The patch of target surface in this design run mixes greasy spots with charge of both signs. Acidic and basic side chains sit close together on helices, with a few hydrophobic residues between them and a loop alongside. A binder has to cover the greasy parts and also give each charge a suitable partner.

The target is Regulator of G-protein signaling 3 from Clupeocephala, a large group of bony fishes. RGS proteins speed up the shutdown of G-protein signals. The binder is a nanobody, and its residues are numbered by simple count along the chain, not by an antibody scheme. The structures and binding outcomes here all come from computation; none was measured in an experiment.

Target sequence: MKNRLAFLRRRNESPGSTPSGKLDKTMKSVKPTPEEALKWGESLDKLLVHKYGLAAFRAFLRTEFSEENLEFWLACEDYKKIKSQSKMASKAKKIFAEYIAIQSCKEVNLDSYTREHTKENLQNITRSCFDLAQRRIYGLMEKDSYPRFLRSELYMDLVNQKKASTTSTASSS

Starting nanobody, the first baseline: QVQLQESGGGLVQAGGSLRLSCAVSGITVSNVLAYWYRQAPGKQRELVAIIRYFDKTGYADSAKGRFTISRDNTKNTVYLQMDNLKPEDTAVYYCNANLQNEEYWGQGTQVTVSS

In the starting model, the binder's CDR2 does much of the work. F54 lies against the target's N109, L110 and D111, while K56 forms a salt bridge with the target's E68. From CDR1, L33 rests on D144 and Y35 hydrogen-bonds to D144 and R148. In CDR3, E103 pairs with R151.

### G58Y

Annotation for the binder: the G58Y mutation in CDR2 is predicted to make it bind the target far worse. G58 had only brushed the target's F65. With tyrosine there, the model did not settle on a reliable docked arrangement, so there are no new contacts to compare. A bulky ring may simply not fit where glycine had no side chain. The baseline stayed as it was.

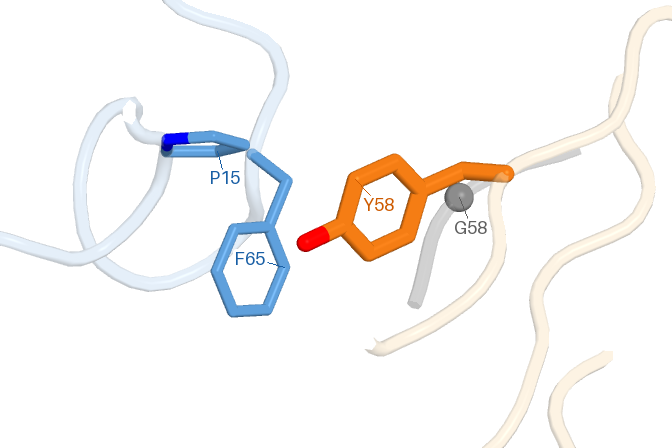
Close-up of G58Y, old residue in gray and new one in orange, with the target's P15 and F65 in blue. Each close-up shows one of several predicted models, with close polar atoms joined by dashes; the text follows the consensus of the predictions, so the two can differ.

### L33N

The binder with L33N, a CDR1 mutation, should bind the target far more avidly than the baseline, according to the model. L33 had set a greasy side chain against the acidic D144. N33 still touched D144 and also hydrogen-bonded to it, probably a better match in polarity. The binder shifted in its docked position, bringing I50 against F65 and N98 into a hydrogen bond with R151. L33N was carried forward.

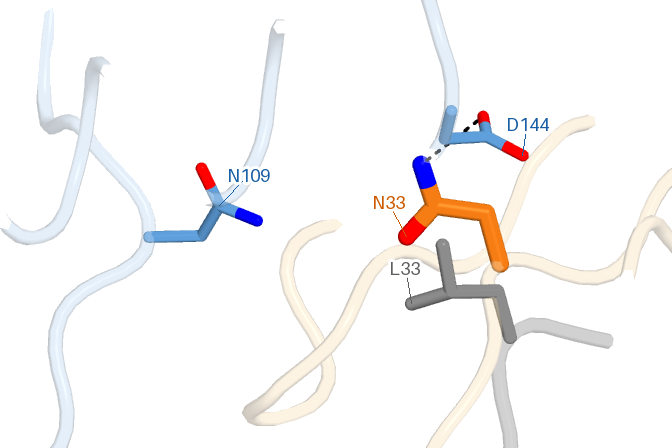
Close-up of L33N with the target's N109 and D144.

### Y53H and N98D

Think of Y53H in CDR2 plus N98D in CDR3 as a predicted upgrade to binding, of plain size. H53 kept its backbone hydrogen bond to N109 and its contact with L140, then added K143 and a hydrogen bond to D144. D98 gave up N98's hydrogen bonds to D144 and R151 but formed salt bridges with R148 and R151, a natural pairing of opposite charges. Y35 lost its hydrogen bond to D144. The two mutations arrived together, so their shares can't be separated. Both joined the baseline.

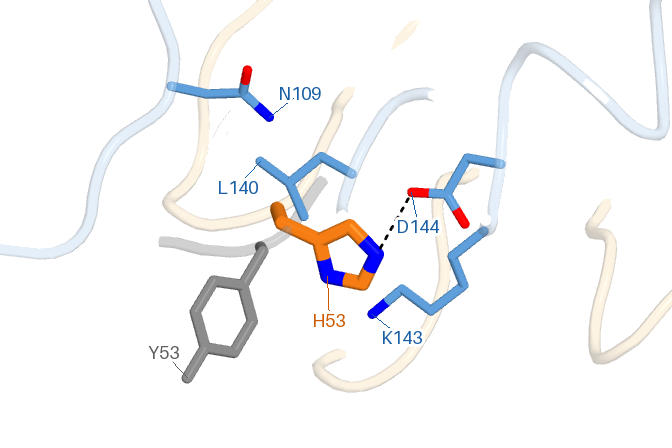
Close-up of Y53H with the target's N109, L140, K143 and D144.

### F54Y

The F54Y mutant's predicted binding to the target falls far short of the baseline. F54, in CDR2, had been lying against N109, L110 and D111. Tyrosine is nearly the same shape with one added hydroxyl, yet the model found no dependable placement for this mutant. That extra polar group may be unwelcome in a partly greasy contact. F54 stayed.

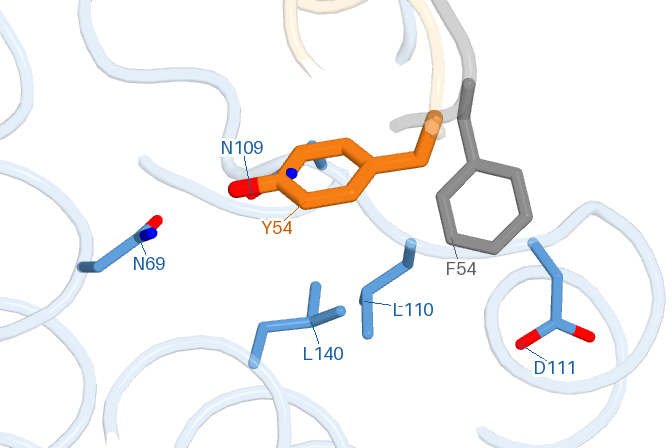
Close-up of F54Y, laid onto the earlier design's pose, with the target's N69, N109, L110, D111 and L140.

### F54Y and E103A

Under F54Y combined with E103A in CDR3, predicted affinity for the target goes down by a large margin. This time the model gave a docked position, but a shifted one. Y54 touched N109 and L140, no longer reaching L110 or D111. A103 made no lasting contact, so E103's salt bridge with R148 was gone, as expected when a charged side chain is cut to a methyl. Y37 also lost its hydrogen bond to R148. F54Y had already failed alone, so the cost of E103A remains unknown. Neither mutation was kept.

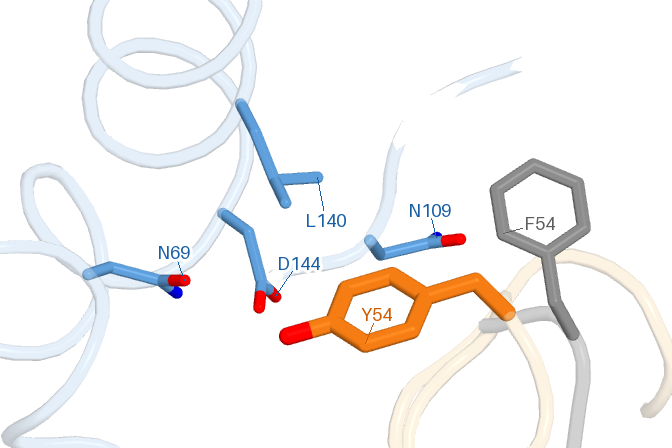
Close-up of F54Y, with the old binder laid onto the new pose, and the target's N69, N109, L140 and D144.

### I50F

Annotation for the binder: I50F, in CDR2, is predicted to make it bind the target far worse. I50 had rested against F65. Phenylalanine is also greasy, but it is larger, and the model could not place this mutant with confidence. Size is a plausible culprit, since hydrophobic character was preserved. The baseline was unchanged.

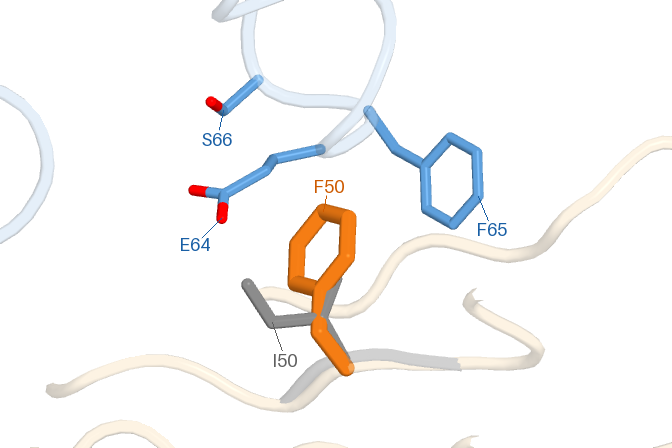
Close-up of I50F, laid onto the earlier design's pose, with the target's E64, F65 and S66.

### G58V and Y59M

The binder with G58V and Y59M, neighbors in CDR2, should bind the target far less avidly than the baseline, the model suggests. Both original residues had only grazed F65. No trustworthy docked arrangement emerged for the pair. Added bulk at position 58 may again be a problem, though Y59M could share the blame. Both mutations were dropped.

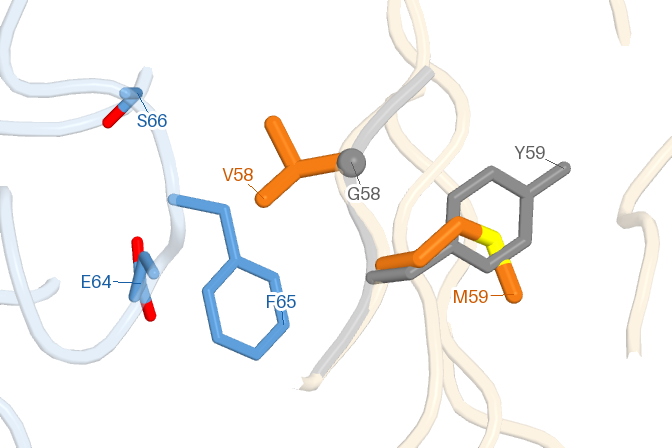
Close-up of G58V and Y59M, laid onto the earlier design's pose, with the target's E64, F65 and S66.

### L99H

Think of L99H in CDR3 as a predicted upgrade to binding, again of plain size. Neither L99 nor H99 made a lasting contact with the target, and E103 even lost its salt bridge with R148. The contacts therefore don't explain the gain. L99H was carried forward all the same.

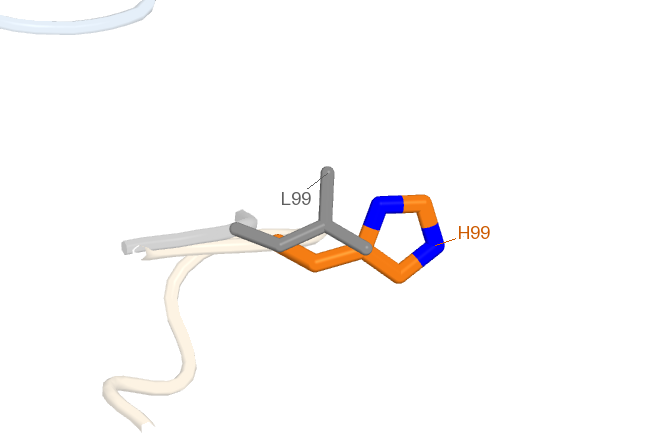
Close-up of L99H, where no target residue is close enough to be drawn.

### Y59L and D98Y

The mutant with Y59L in CDR2 and D98Y in CDR3 is predicted to bind far more weakly than the baseline. L59 grazed F65 just as Y59 had. Y98 lay against P147, R148 and R151, but an uncharged ring cannot replace the salt bridges D98 had made with both arginines. That loss is a likely contributor, though the mutations were not tested apart. The binder also shifted, and H53 lost its hydrogen bond to D144. E103 regained a salt bridge with R148, but the baseline stood.

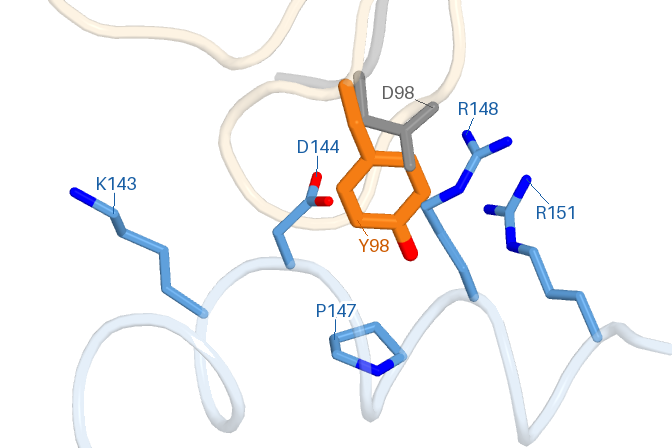
Close-up of D98Y with the target's K143, D144, P147, R148 and R151.

### Y35P

Under Y35P, in CDR1, predicted affinity for the target drops sharply. Y35 had both touched R148 and hydrogen-bonded to it. P35 made no lasting contact, which fits a side chain with neither a ring of that size nor a polar group. The binder shifted, and Y37's hydrogen bond to R148 disappeared too. A new hydrogen bond from N101 to R151 did not make up for this. Y35 stayed.

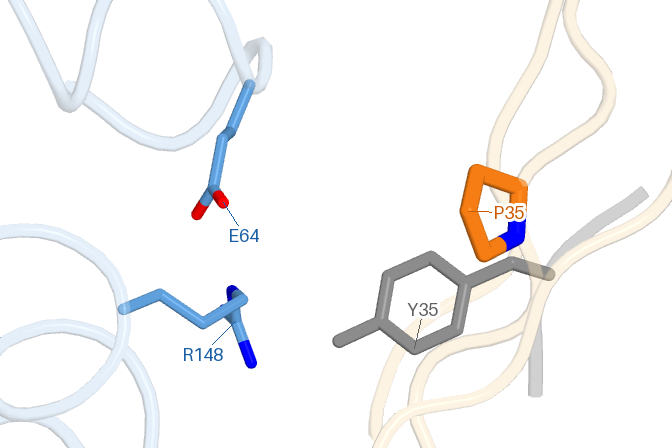
Close-up of Y35P with the target's E64 and R148.

### F54M

Annotation for the binder: F54M is predicted to make it bind the target far worse. M54 touched the same three residues as F54: N109, L110 and D111. Elsewhere, N33 lost its contact with D144 and K56 its contact with E107. Methionine is greasy but lacks a flat, rigid ring, which may matter here. The mutation was not kept.

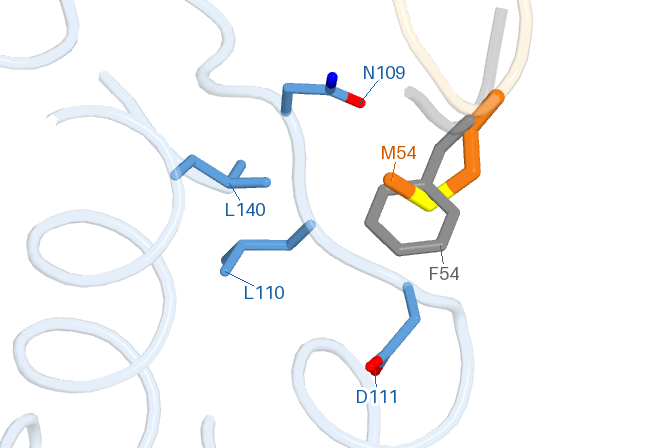
Close-up of F54M with the target's N109, L110, D111 and L140.

### F54K and G58M

The binder with F54K and G58M, both in CDR2, should bind the target far less avidly than the baseline, by the model's estimate. Lysine might have been drawn to the acidic D111, but no reliable docked arrangement came out. Swapping a greasy ring for a charged chain probably hurt, and the bulk at 58 may have too. The test can't divide the damage. Both were set aside.

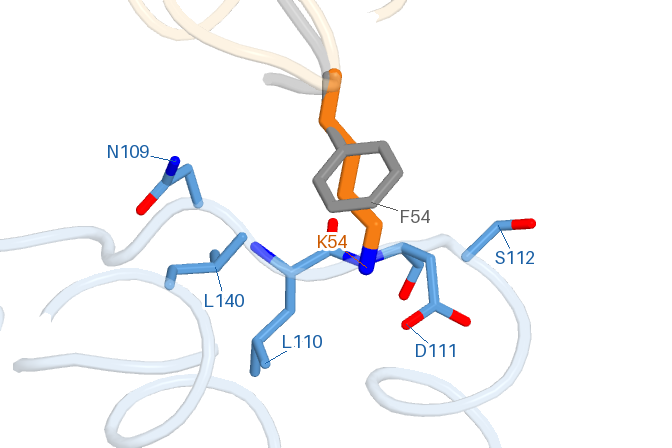
Close-up of F54K, laid onto the earlier design's pose, with the target's N109, L110, D111, S112 and L140.

### G58Y and E102Q

Think of G58Y with E102Q, a CDR3 mutation, as a large predicted downgrade to binding. Y58 did gain contacts, lying against F65 and hydrogen-bonding to E68. But the binder shifted: K56 traded its salt bridge with E68 for one with E107, and Y35 lost its hydrogen bond to R148. Making room for the larger side chain may have disturbed better contacts. E102 had barely met K2, and Q102 met nothing lasting; its own effect is unresolved. The baseline held.

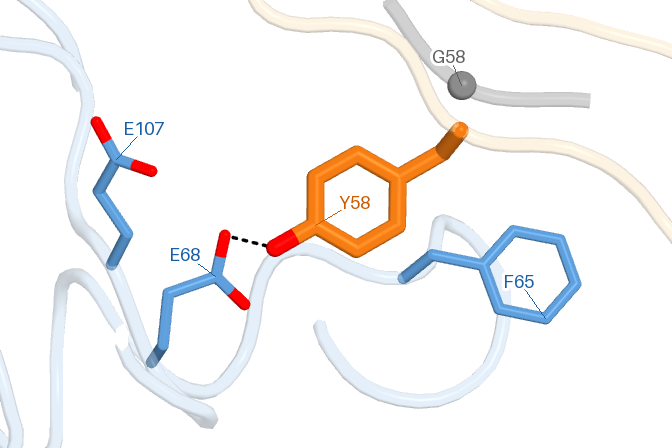
Close-up of G58Y with the target's F65, E68 and E107.

### I50D

The I50D mutant's predicted binding to the target trails the baseline by a wide margin. I50's greasy contact with F65 was replaced by a negative charge, and the model found no dependable placement. An acid suits neither F65 nor the nearby acidic E64, a likely reason for the failure. I50 stayed.

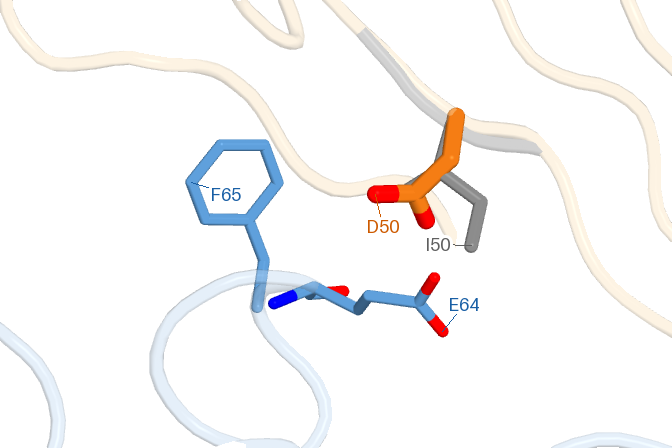
Close-up of I50D, laid onto the earlier design's pose, with the target's E64 and F65.

### I50H and Y104F

Under I50H plus Y104F in CDR3, predicted affinity for the target falls steeply. H50 hydrogen-bonded to the backbone of E64 but no longer rested on F65, and the more polar side chain was probably a poor trade there. H53 lost its backbone hydrogen bond to N109. Position 104 made no lasting contact before or after, though its part can't be ruled out. Neither mutation was kept.

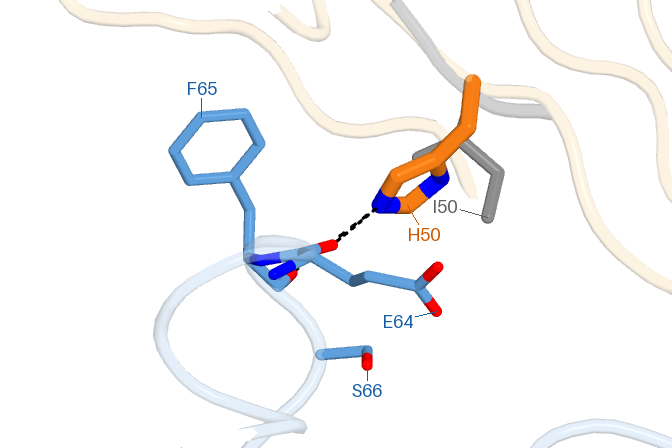
Close-up of I50H with the target's E64, F65 and S66.

### N96D

Annotation for the binder: N96D, in CDR3, is predicted to make it bind the target worse. On paper it looks attractive, since N96's hydrogen bond to R148 became a salt bridge, and E103 gained one with R148 as well. A60 lost its contact with F65, but the contacts don't clearly explain the result. N96 stayed.

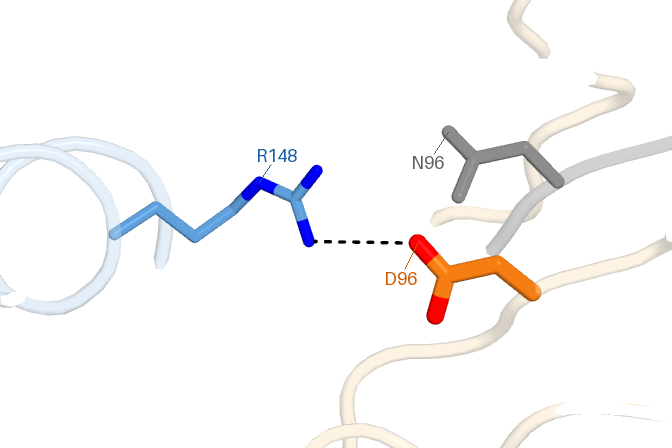
Close-up of N96D with the target's R148.

### N96H

The binder with N96H should bind the target less avidly than the baseline, the model predicts. H96 kept the hydrogen bond to R148, so that link alone doesn't account for the drop. N33 lost its contact with D144, which may be part of the cost. The baseline was left unchanged.

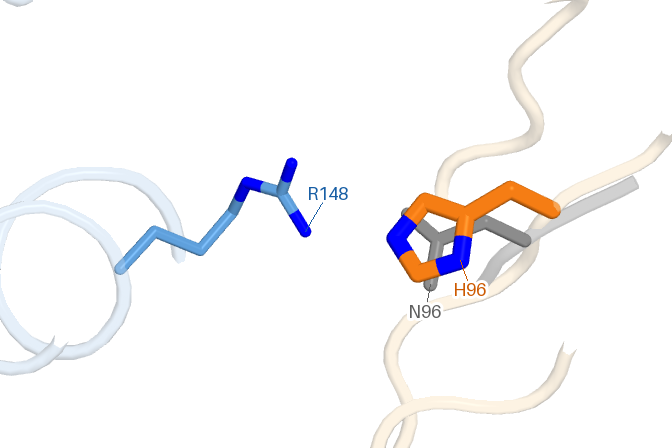
Close-up of N96H with the target's R148.

### The final design

The best design carries L33N, Y53H, N98D and L99H, and its predicted binding is far better than the starting nanobody's.

Final nanobody: QVQLQESGGGLVQAGGSLRLSCAVSGITVSNVNAYWYRQAPGKQRELVAIIRHFDKTGYADSAKGRFTISRDNTKNTVYLQMDNLKPEDTAVYYCNADHQNEEYWGQGTQVTVSS

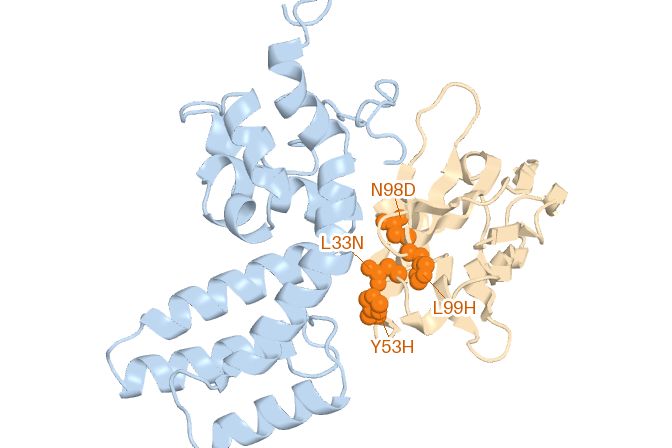
The whole final complex, target in pale blue and binder in pale orange, with the side chains that differ from the start as orange spheres.

### What this target wants from a binder

The predictions favor matching each part of the surface in kind. Position 54 should stay phenylalanine, against N109, L110 and D111: tyrosine and methionine each failed alone, and lysine failed alongside G58M. Position 50 wants a mid-sized greasy side chain against F65, as phenylalanine and aspartate failed alone and histidine failed in a pair. Position 58 is best left as glycine; tyrosine failed by itself, and every larger residue tried there lost out.

Near D144, a polar side chain at 33 is favored over leucine. Histidine at 53 can also reach D144, though its benefit came bundled with N98D. Around R148 and R151, the predictions favor an acid at 98, again with shared credit, and a tyrosine at 35. K56 and E103 offer charges that pair with E68 and R151.

Opposite charge is not a cure-all, however: at 96, asparagine outdid aspartate even though the acid formed a salt bridge with R148. And the gain from L99H is a reminder that contacts alone don't explain every prediction.